A binder at this site on the HPr family phosphocarrier protein from a Lachnospiraceae bacterium faces a mixed chemical problem. Helices present nonpolar and aromatic side chains among lysines and polar amides. Covering the nonpolar surface is favorable, but polar groups stripped of water need new partners.

Target sequence: MTDIPVLLNDKDQIEKFVQINSSLECQVDVSDGRISINGKSIIGLLSLSLFDPLHVSLIGENINVSKVVSAYKKYNLIA

The starting binder is an antibody Fv: VH: EVQLLESGGGLVQPGGSLRLSCAASGLTISKESMTWVRQAPGKGLEWVSGINSRSGDIYYADSVKGRFTISRDNSKNTLYLQMNSLRAEDTAVYYCAKLDITLPVFSYWGQGTLVTVSS VL: DIQMTQSPSSLSASVGDRVTITCRSSQGILLFLAWYQQKPEKAPQSLIYAVSNRASGVPSRFSGSGSGTDFTLTISNLQPEDFATYYCQQGFDDTDTFGGGTKVEIK

The two are predicted to dock like this:
Amino acid sequence: MTDIPVLLNDKDQIEKFVQINSSLECQVDVSDGRISINGKSIIGLLSLSLFDPLHVSLIGENINVSKVVSAYKKYNLIA
Amino acid sequence: EVQLLESGGGLVQPGGSLRLSCAASGLTISKESMTWVRQAPGKGLEWVSGINSRSGDIYYADSVKGRFTISRDNSKNTLYLQMNSLRAEDTAVYYCAKLDITLPVFSYWGQGTLVTVSS
Amino acid sequence: DIQMTQSPSSLSASVGDRVTITCRSSQGILLFLAWYQQKPEKAPQSLIYAVSNRASGVPSRFSGSGSGTDFTLTISNLQPEDFATYYCQQGFDDTDTFGGGTKVEIK
Repeated sequence: MTDIPVLLNDKDQIEKFVQINSSLECQVDVSDGRISINGKSIIGLLSLSLFDPLHVSLIGENINVSKVVSAYKKYNLIA
Repeated sequence: EVQLLESGGGLVQPGGSLRLSCAASGLTISKESMTWVRQAPGKGLEWVSGINSRSGDIYYADSVKGRFTISRDNSKNTLYLQMNSLRAEDTAVYYCAKLDITLPVFSYWGQGTLVTVSS
Repeated sequence: DIQMTQSPSSLSASVGDRVTITCRSSQGILLFLAWYQQKPEKAPQSLIYAVSNRASGVPSRFSGSGSGTDFTLTISNLQPEDFATYYCQQGFDDTDTFGGGTKVEIK
């Protein structure tokens, strides 16, 4: 099970995060520790508590997790 | 208005060293993802090195790793590329560029400075 | 490194033509594909980002498409100012690799 820590402080980061996730074929679950939502849904993300790091899980087969983490890091989304 | 101005290019012998500068105005170097891209005469673009805006992480192309060093001086708002152990294949116009990480794309480029490595 | 293979390396076209340039990556790059235009003696300028989004001021005759490893830049109704060299670039990993370029020349 993957658990990628992500911190989304502004609208640009939220939009980039959804953009990256929406291009992935796998399921993306995002949790604030209380609930989990679809990480491809901007509306779902707005229901989370965004001032603390979020927990991202990539679910599926043949996922290159390290490349997704690299993309998040390059674009300033890693907590 | 954003401007990037490269300097420090010139003629140098193989094995020599050269330091390129990229002076910025209209943006703060320490807050931006900055990049060096080169272009050999008559050839295509080649990414050389970058520095990430938040983490400060530094990356190099395999062709220059161990020989080139990217750095910045925040008080002078200037990006540098220290080039050591220069080879003929390093001959190129060197551009500095800003990576706009929100798009993403290299949104601002300097005019370039020519480095010629020749005997 | 992720290799970016661009084709054709050059093409000749007339004003008003529709031209297509392709770019293929050696592995998946998601949506991290950009296109640049470069005129002689000038720095490159951004054209398309995130596969299909036009940069500010770019005319609607420029369009991008593709996904995964296969990407296309299309210029419809080619204009005199469009004769230039075009580069694709991947931004997925830590290396921002460029394609070899496509020179679009007037016929």

All structures and effects on binding described here are computed predictions, with no laboratory measurement behind them. Numbering is sequential along each chain rather than by an antibody scheme. Binder residues are marked heavy or light, and all others belong to the target.

At the outset, heavy Asn52, Ser53 and Arg54 hydrogen-bond to target Asn76. Heavy Ile101, heavy Pro104 and light Phe32 gather around target Tyr75, while light Asp96 forms a salt bridge with target Lys74. Each variant is made from, and compared with, the best design so far, called the working design.

Do heavy Pro104Leu, light Gln27Tyr and light Leu31Asn make the binder–target association less stable?

Prediction: Yes, association becomes less stable. In the working design, heavy Pro104 rests against Tyr75, light Gln27 hydrogen-bonds to Lys67, and light Leu31 lies against Gln19. The variant cannot be placed reliably on the target, so its contacts offer no explanation, and no single substitution can take the blame.

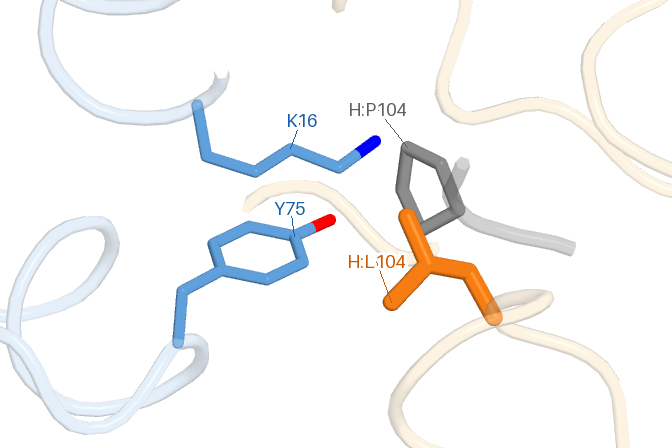
Heavy Pro104Leu near target Lys16 and Tyr75, with the old side chain gray, the new one orange and target residues blue. Here and below, any dashes link polar atoms that lie close in one sampled model; only those that persist from model to model count as bonds in the text.

Would heavy Asn52Trp, heavy Thr102Gln and light Asn53Pro be a step backward for this binder?

Prediction: Yes, binding worsens. Heavy Asn52 hydrogen-bonds to Asn76 and the Lys74 backbone, heavy Thr102 touches Asp12 and bonds through its backbone to Lys16, and light Asn53 has no consistent partner. Tryptophan may be a poor stand-in for a compact amide, but the variant's position is too uncertain to confirm this.

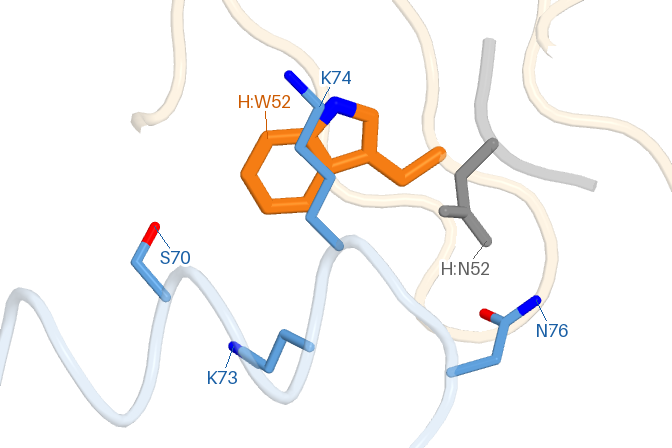
Heavy Asn52Trp near target Ser70, Lys73, Lys74 and Asn76.

Would ordering light Phe92Ser give me a better binder than I have now?

Prediction: Yes, a far better binder. The phenylalanine in CDR-L3 lies against Lys67 and Ala71, whereas serine hydrogen-bonds to Lys67. Other residues engage too: light Leu30 meets Lys67, and light Gly28 and Thr95 gain backbone hydrogen bonds with Lys67 and Lys74, respectively. A small hydroxyl side chain probably suits the lysine while letting neighboring loops settle closer. Light Ser92 enters the working design.

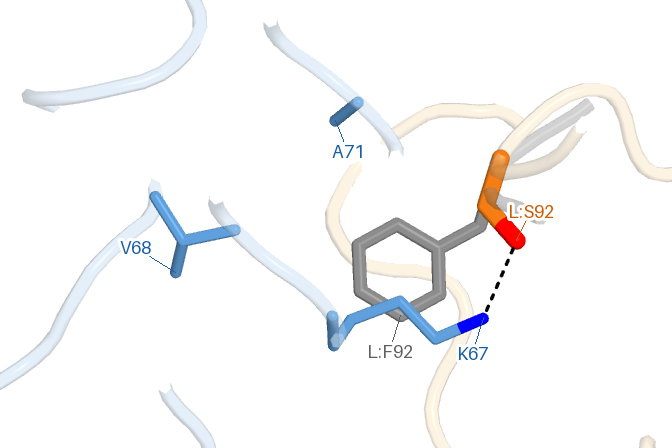
Light Phe92Ser near target Lys67, Val68 and Ala71.

Does light Gln27Tyr make the association less stable?

Prediction: Yes, stability falls. The glutamine in CDR-L1 hydrogen-bonds to Lys67. Tyrosine merely leans on that lysine, and light Leu30 loses touch with it. As at light position 92, target Lys67 seems better served by a polar partner than by a ring.

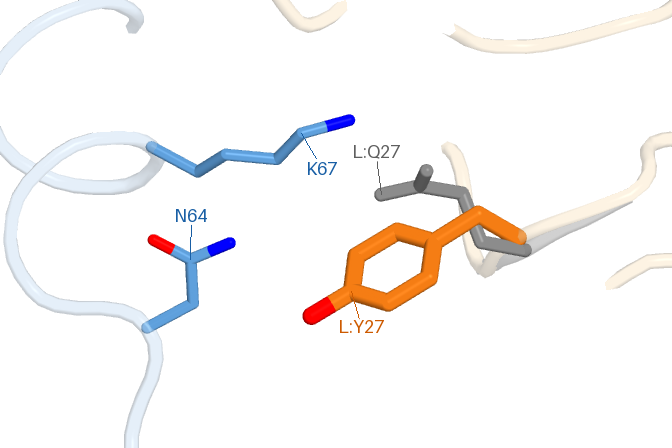
Light Gln27Tyr near target Asn64 and Lys67, with the old binder superimposed on the new pose.

Would heavy Pro104Ser, light Gly28Pro and light Leu31His be a step backward?

Prediction: Yes, binding weakens. Heavy Ser104 stays against Tyr75 and adds a hydrogen bond to Lys16, although heavy Leu103 loses its backbone bond there. Light Pro28 gives up the glycine's backbone bond to Lys67, and light His31 abandons the leucine's packing against Gln19, Ile20 and Ser23. This loosening of CDR-L1 plausibly outweighs the gains, though the individual effects cannot be separated.

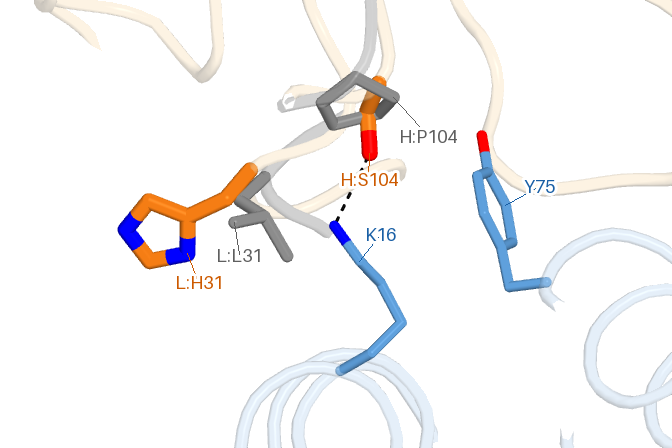
Light Leu31His and heavy Pro104Ser with target Lys16 and Tyr75, the old binder overlaid on the new pose.

Would ordering heavy Pro104Glu give me a better binder?

Prediction: No, an equivalent binder. Glutamate in CDR-H3 keeps the proline's contact with Tyr75 and also lies along Lys16, without forming a salt bridge. Meanwhile heavy Thr102 leaves Asp12, and the backbone bonds from heavy Leu103 to Lys16 and light Thr95 to Lys74 disappear. Gains and losses appear to cancel, and the working design is unchanged.

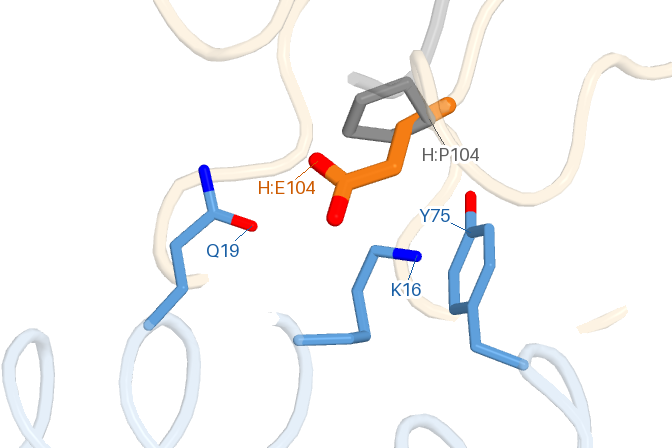
Heavy Pro104Glu near target Lys16, Gln19 and Tyr75.

Do heavy Asn52Tyr, heavy Ile101Leu and heavy Thr102Ile make the association less stable?

Prediction: Yes, much less stable. Heavy Leu101 and Ile102 reproduce their predecessors' contacts, though neighboring heavy Leu103 loses its backbone bond to Lys16. In CDR-H2, heavy Tyr52 simply rests on Lys74, forfeiting the asparagine's hydrogen bonds to that residue's backbone and to Asn76. Leaving those polar groups without their partner is a likely cost, but this substitution is not tested alone.

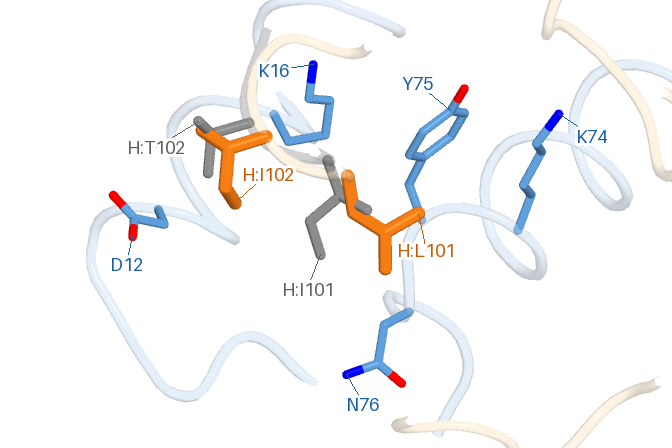
Heavy Ile101Leu and Thr102Ile near target Asp12, Lys16, Lys74, Tyr75 and Asn76.

Would heavy Thr102Leu, heavy Leu103Val and light Phe32Leu set this binder back?

Prediction: Yes, binding worsens. Both heavy positions lose their backbone hydrogen bonds to Lys16, a reminder that swapping side chains can disturb main-chain contacts. Light Phe32 fits against Ile20, Ala71 and Tyr75, whereas the smaller leucine only grazes Gln19 and Tyr75. Either the polar losses or the poorer packing could be responsible.

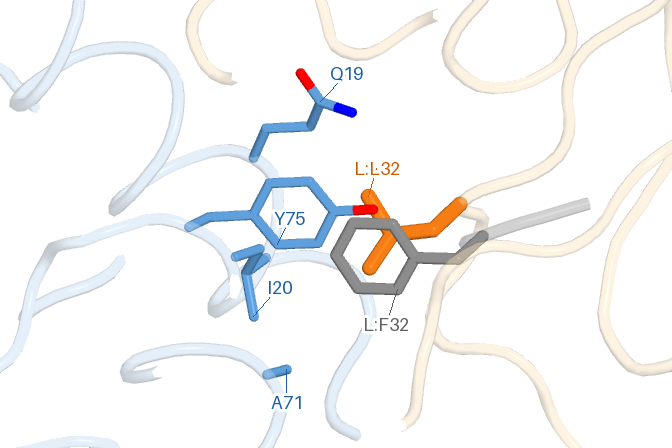
Light Phe32Leu near target Gln19, Ile20, Ala71 and Tyr75.

Would ordering light Phe32Met give me a better binder than I have now?

Prediction: No, a worse binder. Methionine still reaches Ile20 and Tyr75 but misses Ala71. Light Leu31 also leaves Gln19, and light Ser92 loses its bond to Lys67, while heavy Arg54 gains one to the Ile78 backbone. In this setting, a rigid ring may fill the nonpolar patch and brace its neighbors better than a flexible chain.

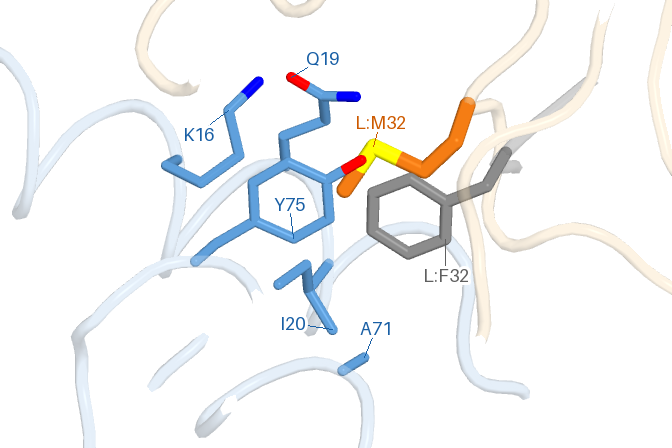
Light Phe32Met near target Lys16, Gln19, Ile20, Ala71 and Tyr75.

Do heavy Ser55Asn, heavy Pro104Glu and light Leu31Tyr make the association less stable?

Prediction: No, association becomes more stable. Heavy Asn55 brushes Lys73, where serine had no lasting contact. Heavy Glu104 lies against Lys16 and Tyr75, and this time forms a salt bridge with the lysine. Light Tyr31 covers Gln19, Ile20 and Ser23 as leucine did, and light Leu30 gains contact with Leu24. The contacts lost with heavy Pro104Glu alone are lost again. Since that substitution is neutral by itself, the gain seems to need at least one companion. All three pass into the working design.

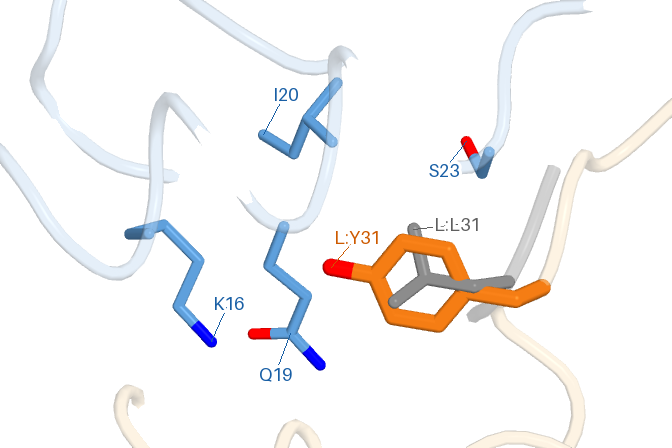
Light Leu31Tyr near target Lys16, Gln19, Ile20 and Ser23.

Would light Gly91Val be a step backward?

Prediction: No, a step forward. Glycine in CDR-L3 makes backbone hydrogen bonds with Lys74 and Tyr75, and valine retains only the latter. Light Gln27 also loses its bond to Lys67, and light Tyr31 leaves Ile20. These contacts do not explain the improvement. Valine restricts backbone motion and might lower the cost of ordering the loop, but that is conjecture. The working design adopts light Val91.

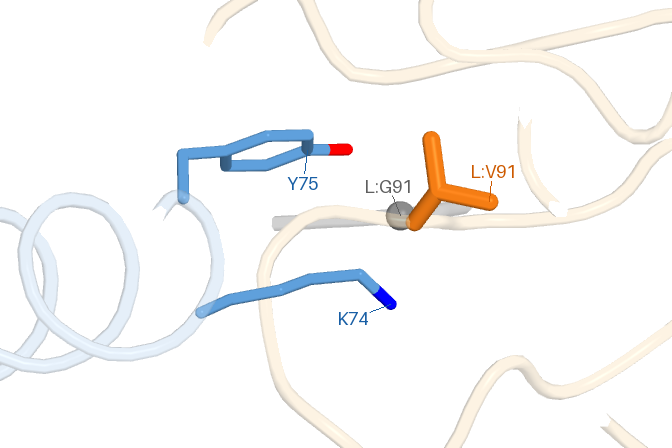
Light Gly91Val near target Lys74 and Tyr75.

Would ordering heavy Thr102Asp, light Phe32Met and light Asp93Glu together give me a better binder?

Prediction: No, a comparable one. Heavy Asp102 preserves the backbone bond to Lys16, and light Glu93 preserves the one to Lys74 while adding a salt bridge with Lys67. Light Met32 now reaches Ile20, Ala71 and Tyr75, as phenylalanine does, though light Leu30 slips off Leu24. The cost of methionine thus appears to depend on its surroundings. None of these substitutions is kept.

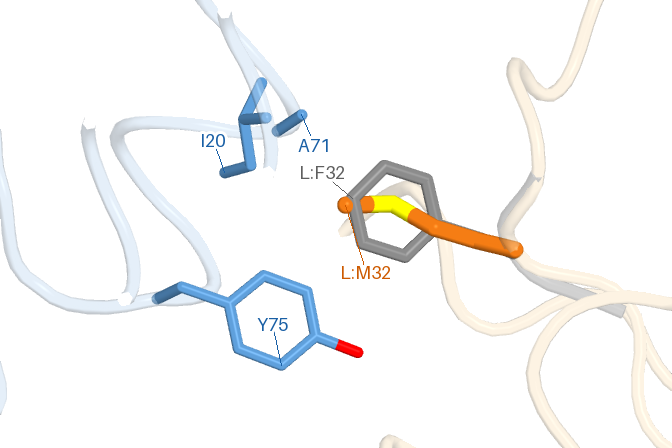
Light Phe32Met near target Ile20, Ala71 and Tyr75.

Do heavy Asn55Trp, heavy Glu104Gln and light Asp93Gln make the association less stable?

Prediction: Yes, stability drops sharply. Heavy Trp55 settles against Lys73 and Ile78, and light Gln93 keeps its backbone bond to Lys74. Heavy Gln104 trades the Lys16 salt bridge for a hydrogen bond to Gln19. Polar links also break between heavy Asn52 and target Asn76, heavy Arg54 and target Asp10, and light Ser92 and target Lys67. Removing negative charge near lysines and crowding CDR-H2 may both contribute.

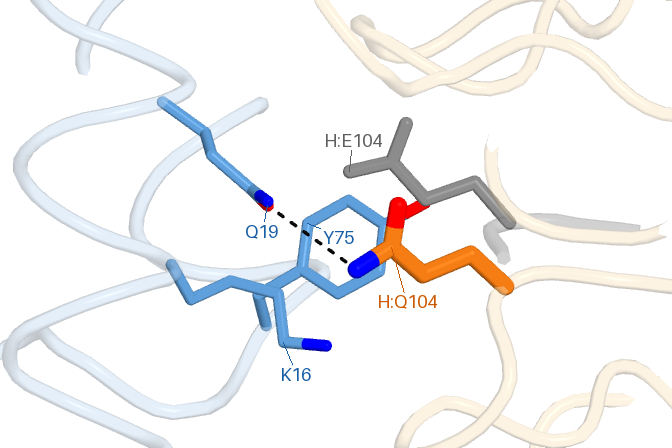
Heavy Glu104Gln near target Lys16, Gln19 and Tyr75.

Would heavy Glu104Leu be a step backward for this binder?

Prediction: Yes, binding worsens greatly. Glutamate offers a carbon stem for packing against Lys16 and Tyr75, plus a charge to pair with the lysine. With leucine, no dependable binding arrangement emerges. Lost charge is probably only part of the reason, since uncharged proline serves here in earlier designs. Leucine's branched bulk may also fit poorly.

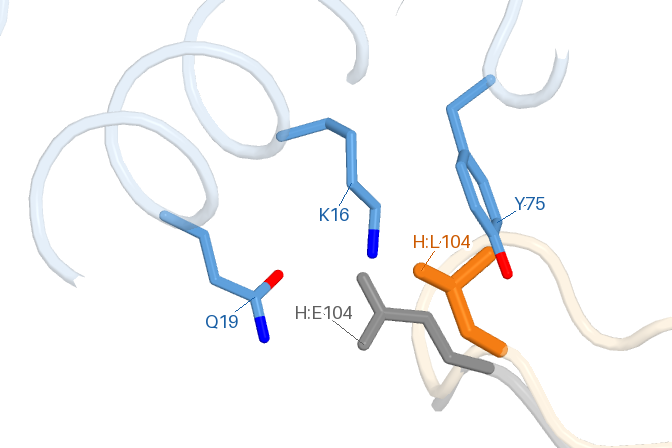
Heavy Glu104Leu near target Lys16, Gln19 and Tyr75, with the variant overlaid on the earlier design's pose.

Would ordering light Asp93Glu alone give me a better binder?

Prediction: No, an equivalent binder. The backbone bond to Lys74 persists, and the longer side chain reaches Lys67 to form a salt bridge. Its attraction may only just repay the cost of shedding water and immobilizing flexible side chains. The working design keeps aspartate.

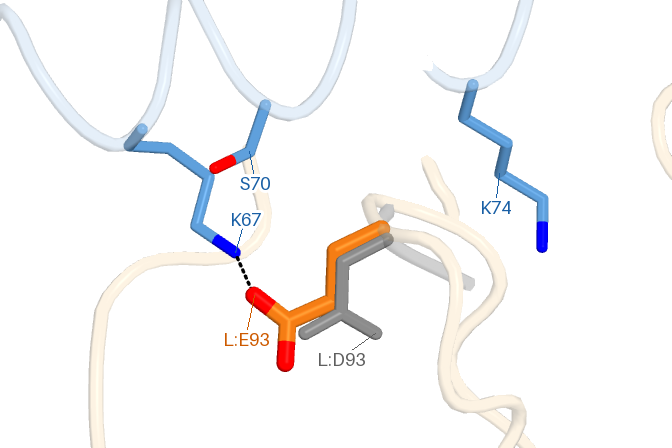
Light Asp93Glu near target Lys67, Ser70 and Lys74.

Does heavy Leu99Tyr make the association less stable?

Prediction: Yes, far less stable. Leucine in CDR-H3 only skims Lys74 and Tyr75, while tyrosine presses against both and hydrogen-bonds to Tyr75. Light Tyr31 regains Ile20, and light Val91 adds a backbone bond to Lys74. These added contacts do not account for the decline. The larger ring may strain the loop or the junction between heavy and light chains.

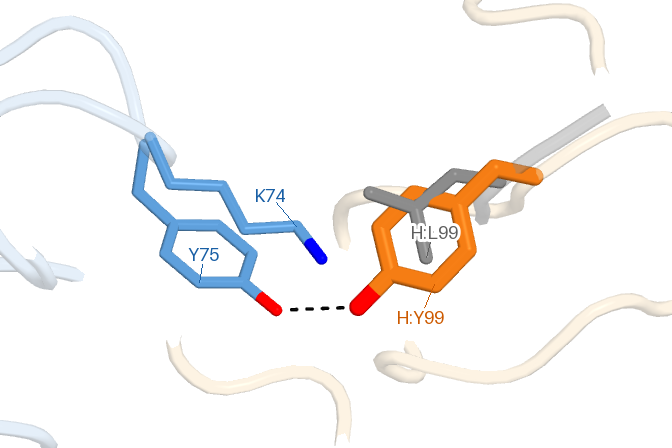
Heavy Leu99Tyr near target Lys74 and Tyr75.

Would heavy Ile101Val, light Gly28Glu and light Asp94Gln be a step backward?

Prediction: No, more like standing still. Heavy Val101 maintains the backbone bond to Lys16 and the packing against Tyr75. Light Glu28 stays at the fringe, brushing Asn64 as well as Lys67, and light Gln94 rests on Lys74 as aspartate did. These contacts seem to depend little on the exact side chain. The working design stays as it is.

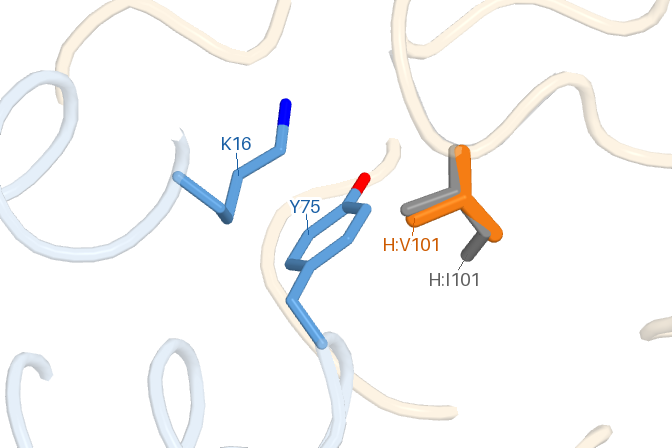
Heavy Ile101Val near target Lys16 and Tyr75.

Would ordering light Phe32Gly give me a better binder than I have now?

Prediction: No, a much worse binder. Glycine removes the ring that spans Ile20, Ala71 and Tyr75, and the variant has no trustworthy placement on the target. An unfilled nonpolar patch and a floppier CDR-L1 are reasonable suspects.

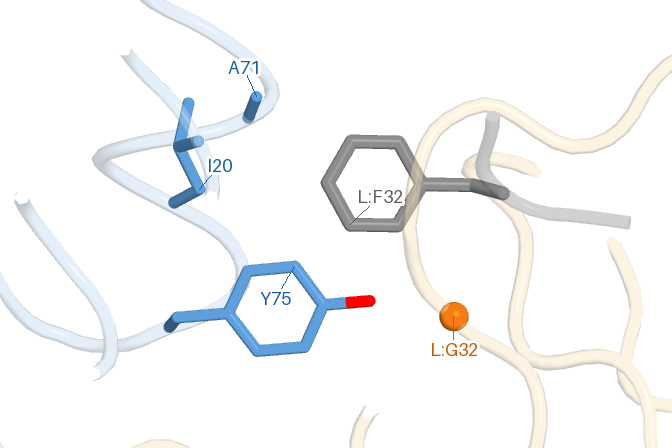
Light Phe32Gly near target Ile20, Ala71 and Tyr75.

The best design overall carries heavy Ser55Asn and Pro104Glu with light Leu31Tyr, Gly91Val and Phe92Ser, and is predicted to bind far better than the start, with a confidently modelled interface.

Final sequence: VH: EVQLLESGGGLVQPGGSLRLSCAASGLTISKESMTWVRQAPGKGLEWVSGINSRNGDIYYADSVKGRFTISRDNSKNTLYLQMNSLRAEDTAVYYCAKLDITLEVFSYWGQGTLVTVSS VL: DIQMTQSPSSLSASVGDRVTITCRSSQGILYFLAWYQQKPEKAPQSLIYAVSNRASGVPSRFSGSGSGTDFTLTISNLQPEDFATYYCQQVSDDTDTFGGGTKVEIK

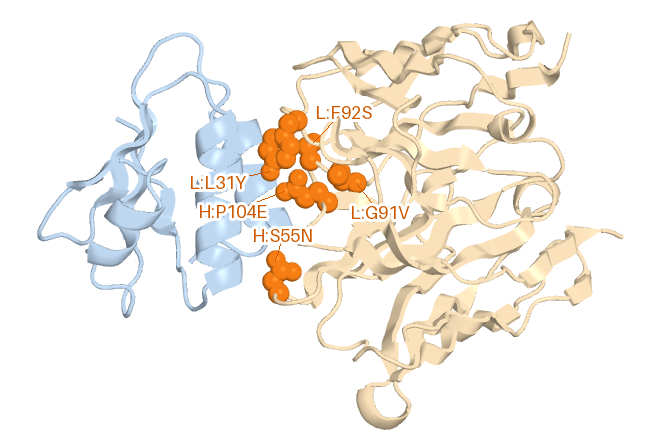
The whole final complex, with the target pale blue, the binder pale orange and side chains that differ from the start as orange spheres.

The predictions favor a fitted nonpolar center bordered by polar partners for the target's lysines. Light position 32 needs a substantial hydrophobic side chain over target Ile20, Ala71 and Tyr75, most dependably phenylalanine. Heavy position 101 adds an aliphatic side chain against Tyr75, while light Leu30 and Tyr31 cover target Leu24, Gln19 and Ser23. The clearest individual preferences are for small, polar serine at light 92, facing target Lys67, and valine over glycine at light 91.

Around this center, the favored design pairs heavy Glu104 with target Lys16, heavy Asp57 and Tyr59 with target Lys73, light Asp96 with target Lys74, and heavy Arg54 with target Asp10. Compact heavy Asn52 and Ser53 hydrogen-bond to target Asn76. Several of these residues are never varied, so their value is inferred from contacts alone.

The predictions argue against leucine at heavy 104, glycine at light 32, tyrosine at heavy 99 or light 27, phenylalanine at light 92 and, less certainly, large rings at heavy 52. They favor fit over sheer contact, since an added salt bridge can bring nothing and added packing can accompany a large loss.